# Shaping a minibinder against SsgA

The target was the Streptomyces sporulation protein SsgA: MSIPVTLVETDPWPFTVLRCTAHLVRDQGPLAPFGLSLRYSVHDPFAVRVLLEAGTAAVTWTLSRDLLLRSLLGRDGMGDVAAWPVARGLGADVVQVRLGPPGGGAVIEIAHDVLSRWLEVTRRLSPVGEESRHIDWDAVTRVLLDADTG

The starting minibinder was: SDREFVSRILERLIEAARELKERASSYSPSELREILLQLGVALRAFAHENGFKHIFDSPFSPFESVFGSDSREYLIASLDEVIEKARAFIRALR

Predicted structure:
């Protein structure tokens, strides 16, 4: 098998990062705030990389940008990820995101307006429906088809 | 048919992931990370092109750990998740 080690040139790939404090909904005691980072890059245009930091531990998830966009308006997702808006009024609306299987995952929350504004920044980098313009389809084909050269 | 083509591509992805796991020691952790990045990007693009984007909501395991580890164990676990997601996708086509 020949595995391509093709580096995408990083200088510069348009990207945007949201850094904020998030809260864990499912904790039994008072919620401890934790660091949350969302990263969107046109190099991986359908995805949002989510970094959760608590103490010395850090966990990353890769979520669909479309899932997050739809979650501003209604419940979306299946399997290990679901997200939905929660109306609280007075500018306190949030989006809750479940990371992990139903009944066993963690639920975090992010301010609805904060997430919405950041997702608009991502749409300026790569409009919905035009994401594929950034994909190197020859590289995708090489990864998927050349993988059986064993 | 389109389903048959997609299934063949995903089966080849599964085979490549198995072989990569078997040969993991012949790649540096940096090379493994780059290969995983490319596989993730390719799988997400492929799923979107074929109308199955909902299955890639979390194609990589939350096993990625503290300090952005170069650990081979975590990189290999990510390959297991790729295999599992590809198999689930094939089942959804049938």
């Amino acid at each position: 098998m020949s595995i391509p080690v093709t580096l995408v040139e990083t200088d510069p790939w348009p990207f945007t990062v949201l850094r904020c404090t998030a809260h864990l909904v499912r904790d039994q005691g008072p919620l401890a705030p934790f660091g949350l980072s969302l990263r969107y890059s046109v190099h991986d245009p359908f995805a949002v990389r989510v970094l959760l930091e608590a103490g010395t531990a850090a966990v990353t998830w890769t979520l669909s940008r479309d899932l997050l966009l739809r979650s501003l308006l209604g419940r979306d997702g299946m399997g290990d990820v679901a997200a939905w808006p929660v109306a609280r009024g007075l500018g306190a609306d949030v989006v809750q995101v479940r990371l992990g299987p139903p009944g066993g995952g963690a639920v975090i929350e992010i301010a609805h307006d904060v997430l919405s504004r950041w997702l608009e920044v991502t749409r300026r980098l790569s409009p919905v429906g035009e994401e594929s313009r950034h994909i190197d389809w020859d590289a995708v084909t090489r990864v998927l088809l050349d993988a059986d050269t064993g | 048919s389109d389903r048959e083509f997609v299934s063949r591509i995903l089966e080849r992805l599964i085979e490549a992931a198995r072989e990569l796991k078997e040969r993991a020691s012949s790649y540096s952790p940096s090379e493994l990370r780059e290969i995983l990045l490319q596989l993730g990007v390719a799988l997400r693009a492929f799923a979107h092109e074929n109308g199955f984007k909902h299955i890639f909501d979390s194609p990589f395991s939350p096993f990625e750990s503290v300090f952005g580890s170069d650990s081979r164990e975590y990189l290999i676990a990510s390959l297991d998740e790729v295999i599992e997601k590809a198999r689930a996708f094939i089942r959804a086509l049938r």

All structures and effects on binding described here were predicted by computation, not measured.

## Helix 2 and its neighbours

The first variant was R44G/D70Y. Binder R44, in helix 2, lay against target A47 and formed a salt bridge with target D44, while binder D70 had no steady partner. Predicted binding was weaker, and no reliable pose emerged. Losing the salt bridge may have contributed, but neither substitution was tested alone.

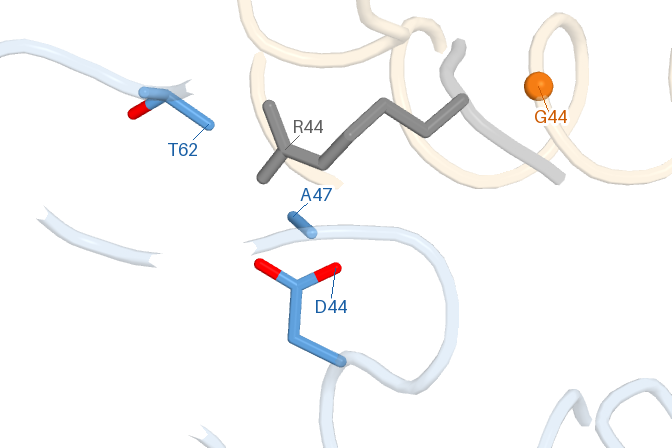
R44G near target D44, A47 and T62, with the old side chain in gray, the new one in orange and target residues in blue. The close-ups each come from a single predicted structure, whose polar contacts are dashed; a bond that most other predictions lack is treated as absent in the text.

K53E/F56L/D57T/E64Q changed the binder's long loop, where K53 paired with target D66, D57 rested on target V81, and F56 and E64 only grazed the surface. The variant scored about level with the starting design, which remained the incumbent. Binder T57 kept the contact with target V81, while E53 brought a like charge near target D66. Any penalty may have been offset elsewhere, perhaps by a new hydrogen bond from binder R12 to the target backbone.

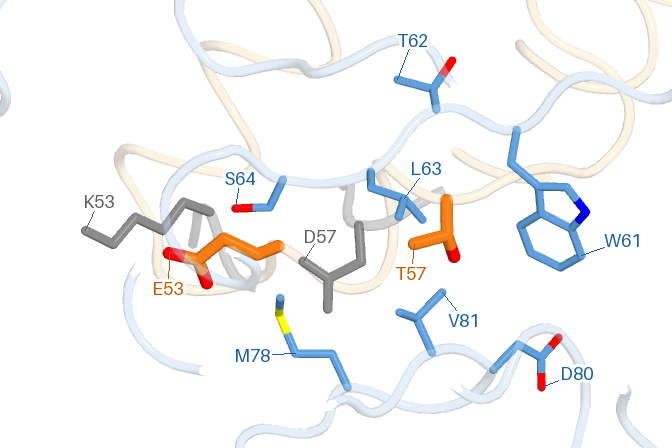
D57T and K53E, with target residues including T62, S64, M78 and V81.

Next came R44L/F46M/D57Q/V66Q. Besides the arginine, it replaced binder F46, which touched target L144, D57 on target V81, and V66, which brushed target A57. It scored below the incumbent. The complex was too uncertain to assign the loss to any one substitution.

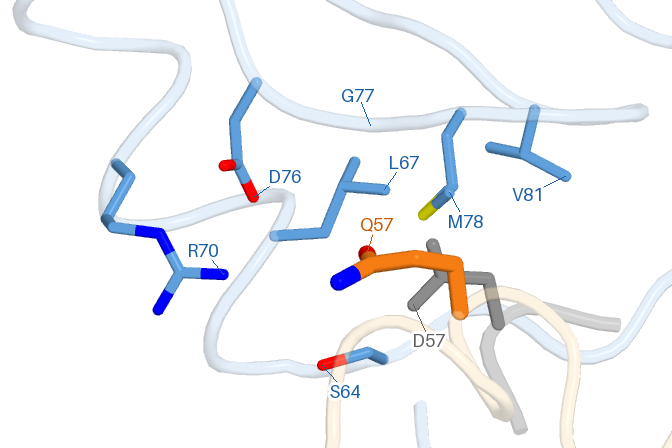
D57Q among target S64, L67, R70, M78 and V81.

L13I/R44G/F46I/E64A altered both binder L13 and F46, which leaned on target L144, along with the salt-bridging R44 and the peripheral E64. Predicted binding weakened, with no dependable placement of the binder. Isoleucine branches close to the backbone, so it may have fitted these helical sites poorly despite being hydrophobic.

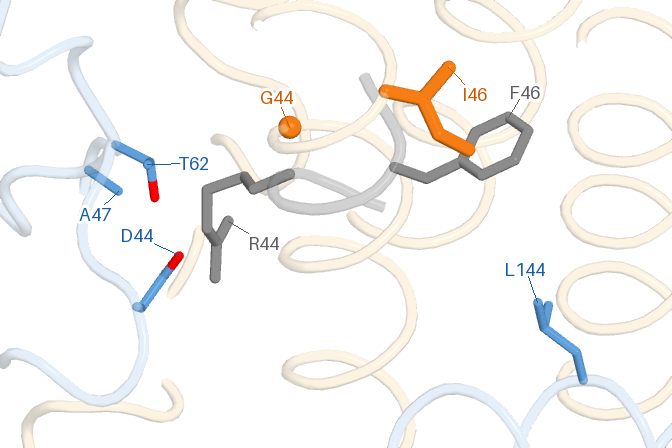
R44G and F46I, with target D44, A47, T62 and L144.

In E19I/R44T, the arginine paired with target D44 was exchanged together with binder E19, which skimmed target M1 and A147. This too scored below the incumbent, and its pose was unresolved. Threonine cannot form the salt bridge, though its share of the loss was unclear.

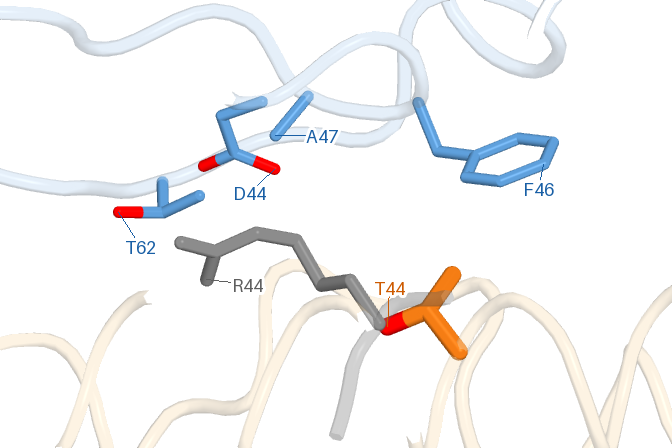
R44T beside target D44, F46, A47 and T62.

Y27F/E34P/A42Y/H48Q replaced residues that touched, respectively, target I3, L7, the V140 and L144 pair, and F46. The result was weaker predicted binding and no trustworthy pose. Proline could have distorted helix 2, and tyrosine could have crowded a site that had held only a methyl group.

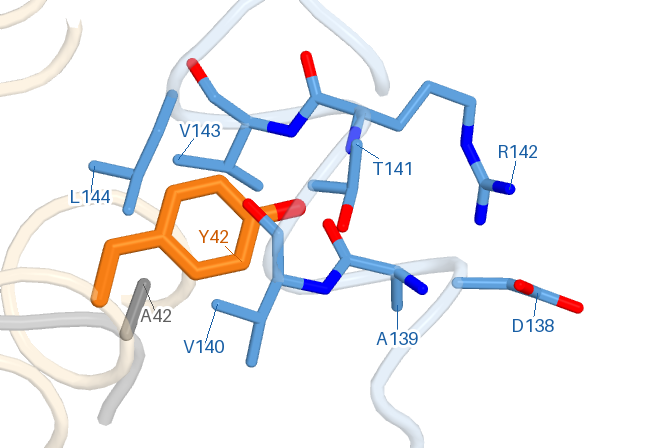
A42Y laid onto the earlier pose, near target V140, V143 and L144.

E19Y/V41A/R44G/F56I shortened binder V41 and R44, both in contact with target D44, and changed the lightly engaged E19 and F56. Predicted binding was stronger, and this variant became the incumbent. The pose shifted: binder Y19 met target D146 and A147, A41 met target I135, and I56 met target S64. Binder E34 and Q38 gained hydrogen bonds to target H43 and the target D136 backbone, respectively. Smaller side chains may have let helix 2 settle differently, but R44G had also appeared in losing variants, so the gain belonged to the combination.

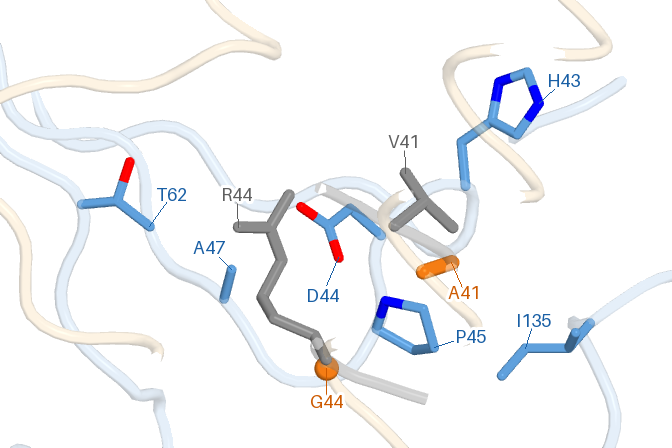
V41A and R44G, with target H43, D44, A47 and I135.

## The long loop and the flanking helices

A45K/I56F/P59N/F63L was built on that design. Binder A45 sat against target F46 and W137, while I56, P59 and F63 contacted target S64, W61 and R49, respectively. The variant scored far below the incumbent and could not be placed reliably. A long, charged lysine against two aromatic rings was a plausible cause, although the loop substitutions may also have mattered.

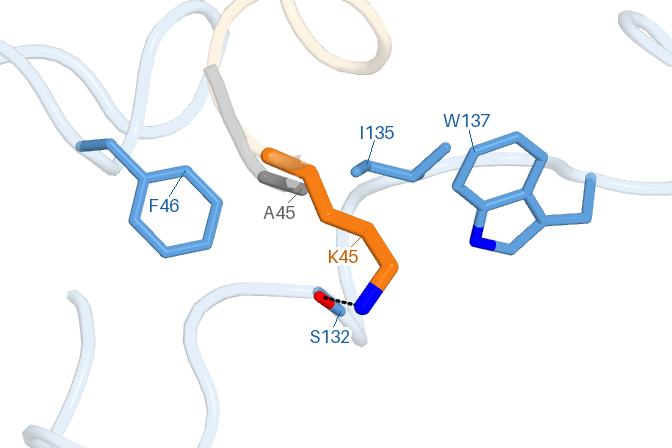
A45K near target F46, S132, I135 and W137.

V66G removed a loop side chain that had no consistent target contact. It scored above the incumbent and was carried forward. The glycine itself only grazed target R39, but binder S61 gained a backbone hydrogen bond to target T60, and binder D57 and F67 reached target L63 and S37. Glycine's backbone freedom probably helped the loop lie along the target's strands.

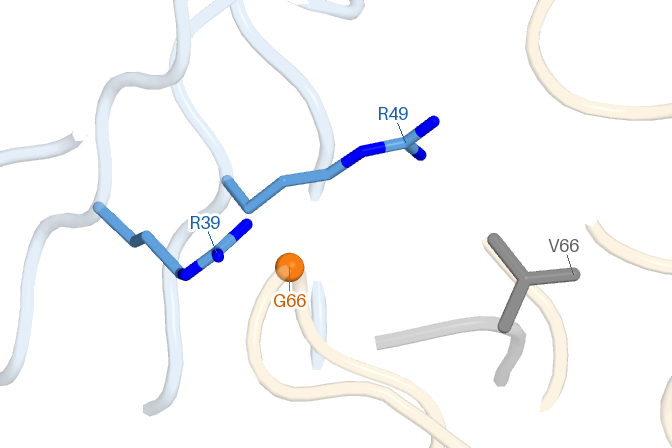
V66G near target R39 and R49, with the old binder laid onto the new pose.

R87E reversed a charge in helix 3, at a position with no lasting hold on the target. Predicted binding was weaker. The glutamate found no partner either, while binder Y19 lost target G150 and Q38 lost its hydrogen bond to target H43. The local contacts did not explain this result.

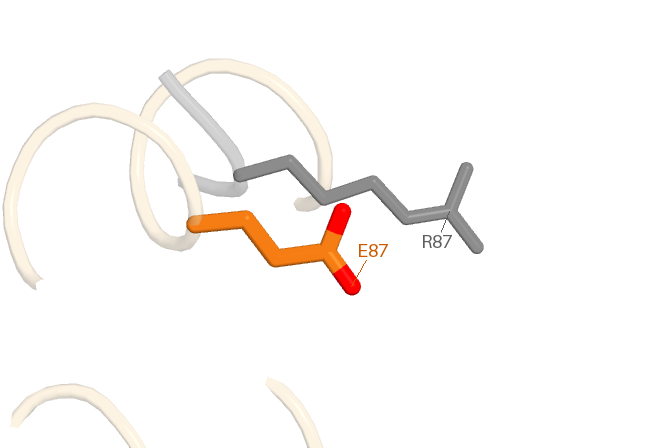
R87E, with no target residue close enough to draw.

Y19L/A41W replaced the tyrosine lying on target A147 and G150 and the alanine facing target I135. Predicted binding was far weaker, leaving no credible pose. Position 41 had accommodated valine and alanine, so tryptophan may simply have been too large, though the missing tyrosine could share the blame.

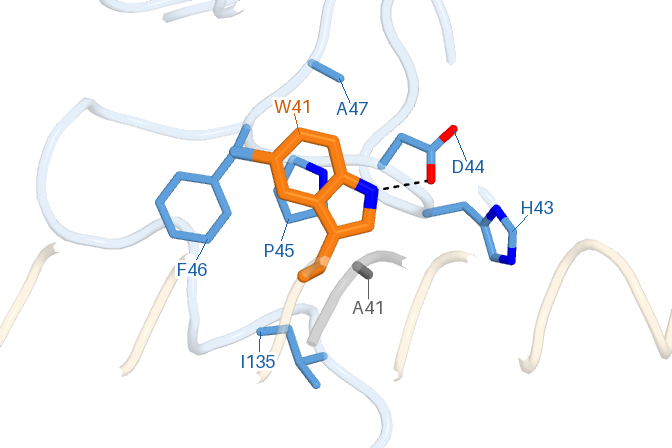
A41W beside target H43, D44, F46 and I135.

F60V trimmed a loop residue in glancing contact with target T60, W61 and T62. Predicted binding was essentially unchanged, and the incumbent stayed. The valine nestled against target T60 and W61, with backbone hydrogen bonding to the former, yet these added contacts brought no net benefit.

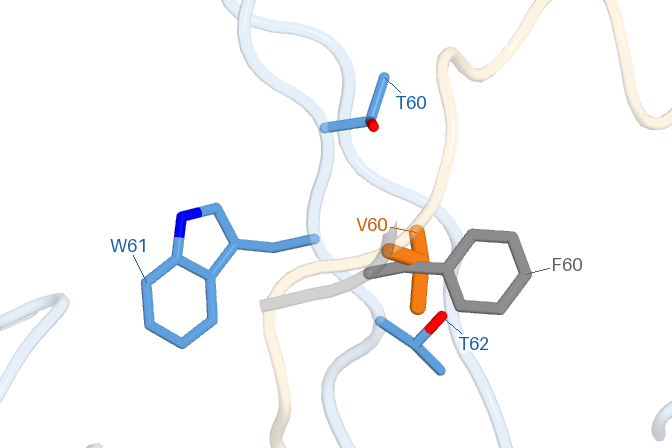
F60V alongside target T60, W61 and T62.

E64A removed a loop charge that had no steady partner in this pose. The variant scored below the incumbent. Alanine just reached target T60, while binder Y19, Q38 and D57 lost contacts with target G150, H43 and L63, respectively. That suggested an indirect effect, with no clear local cause.

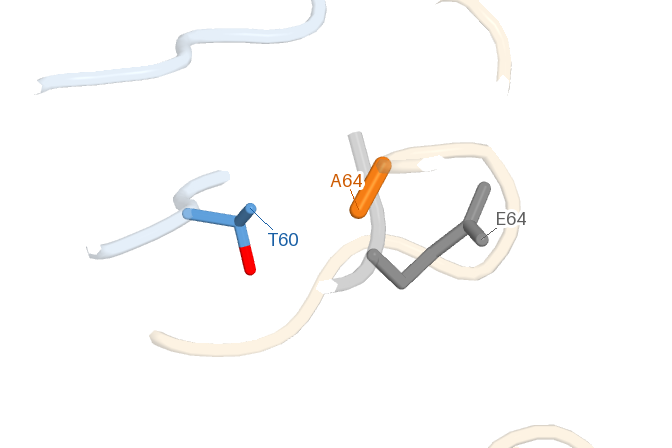
E64A next to target T60.

K53D replaced a loop lysine that formed salt bridges with target D66 and D76, close to target R70. It scored far below the incumbent. The aspartate paired with target R70 instead, and binder I56 and S61 lost their contacts with target A47 and T60. The acidic pair apparently mattered more than the arginine. K53E had been tolerated earlier, but alongside other substitutions and in a pose where the lysine did not bridge to target D76.

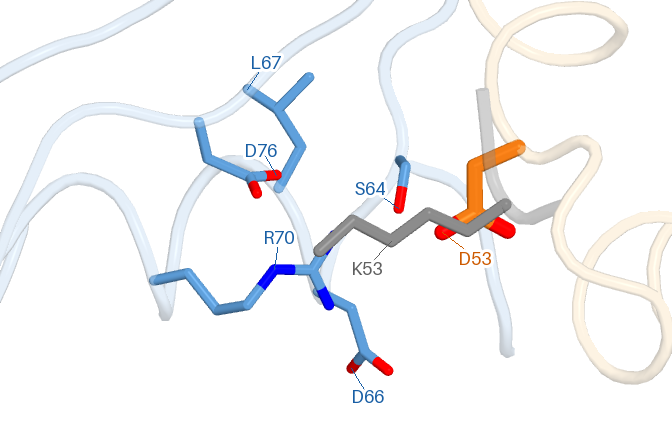
K53D among target S64, D66, L67, R70 and D76.

## The helix 2 face and the strand edge

In E15D/E34D/A45I/S58D, the outgoing E15 brushed target A147, E34 hydrogen-bonded to target H43, A45 faced target F46 and W137, and S58 paired backbone to backbone with target T62. Predicted binding became much weaker, and the pose was uncertain. As with A45K, extra bulk at position 45 was a reasonable suspect, though it was never tested alone.

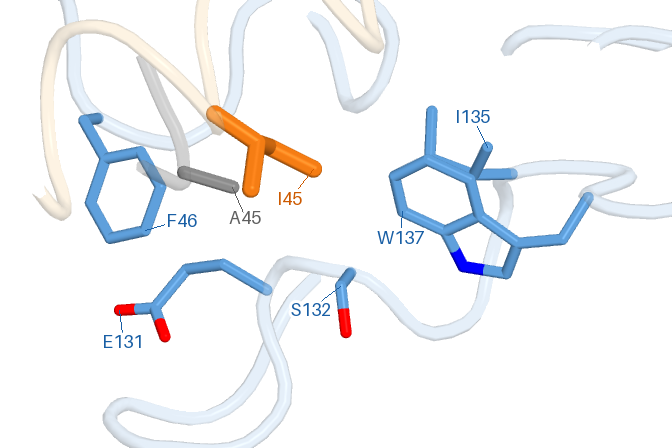
A45I near target F46, S132, I135 and W137.

Q38L/G44R exchanged a glutamine that hydrogen-bonded to target H43 and the target D136 backbone, and restored arginine where glycine had skimmed target F46. With stronger predicted binding, it became the incumbent. Binder L38 settled on target A139 and V140, R44 regained its salt bridge with target D44, and L37 also met that aspartate. Hydrophobic contact and charge pairing together seemed to outweigh the lost hydrogen bonds, including the one from binder E34.

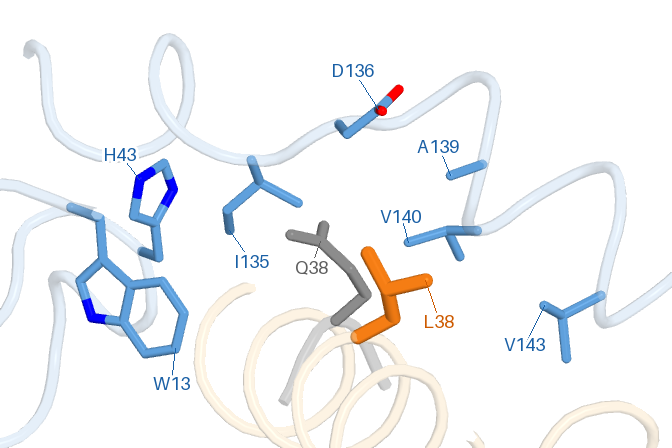
Q38L with target H43, D136, A139, V140 and V143.

G68F/E81K changed a loop position and a helix 3 position, neither in regular contact with the target. The variant scored below the incumbent. Binder F68 reached target R49 and T60, but the pose moved, F63 left target R49, and F60 lost its backbone hydrogen bond to target T62. The new ring may have competed for a surface the loop already used.

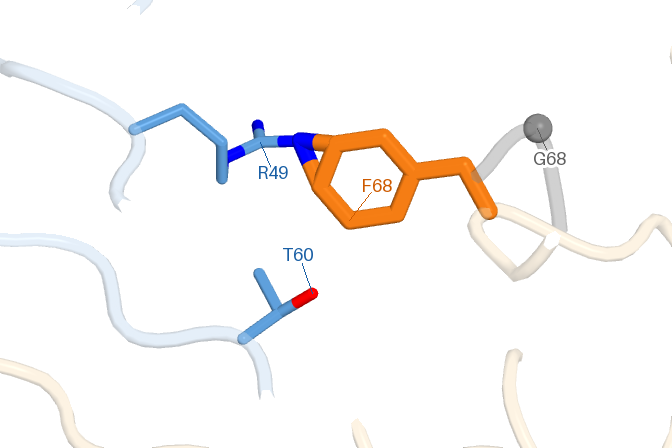
G68F near target R49 and T60, with the old binder laid onto the new pose.

S58Y/P62V replaced the serine whose backbone paired with target T62 and a proline with no stable partner. Predicted binding was far weaker. In a shifted pose, binder Y58 only grazed target T62, and binder R12, L37 and L39 no longer lay against target D148, D44 and V143. Either the bulky tyrosine or the loss of proline's rigidity could have disrupted the backbone pairing.

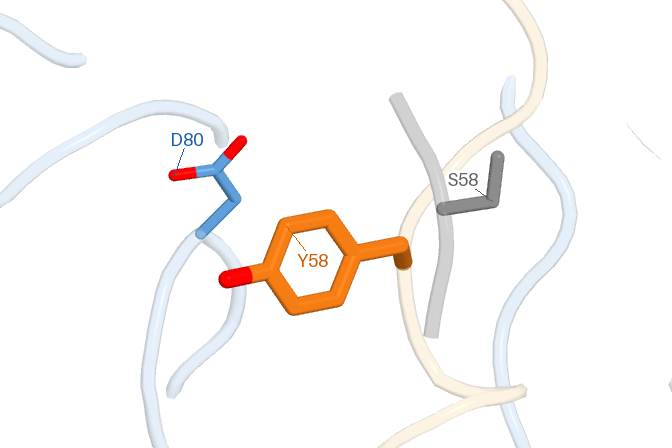
S58Y near target D80, with the old binder laid onto the new pose.

## The whole interface

The best design carried E19Y/Q38L/V41A/F56I/V66G, with R44 restored, and scored far above the start with a confidently predicted interface: SDREFVSRILERLIEAARYLKERASSYSPSELREILLLLGAALRAFAHENGFKHIIDSPFSPFESGFGSDSREYLIASLDEVIEKARAFIRALR

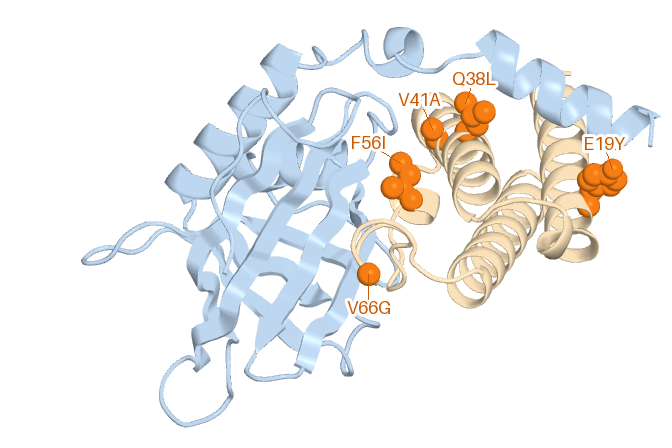
The final complex, with the target in pale blue, the binder in pale orange and side chains that differ from the start as orange spheres.

The predictions favored a helix 2 with a compact hydrophobic face. Binder A41, A42 and A45 fitted against the patch formed by target F46, I135, W137 and V140. Larger hydrophobic residues surrounded them: binder I35, L38 and L39 on target A139, V140 and V143, L37 by target W13, and F46 on target W137. Positive side chains suited the target's acids, with binder R12 at target D148, R44 at target D44, and K53 at target D66 and D76.

In the loop, the models favored backbone hydrogen bonds from binder S58 and F60 to target T62, supported by P59 on target W61, F63 on target R49, and glycine at binder position 66. They disfavored aspartate at 53 and, for less clear reasons, E64A and R87E. Bulky residues at binder positions 41, 42, 45, 58 and 68 also looked best avoided, although that evidence came only from combined substitutions.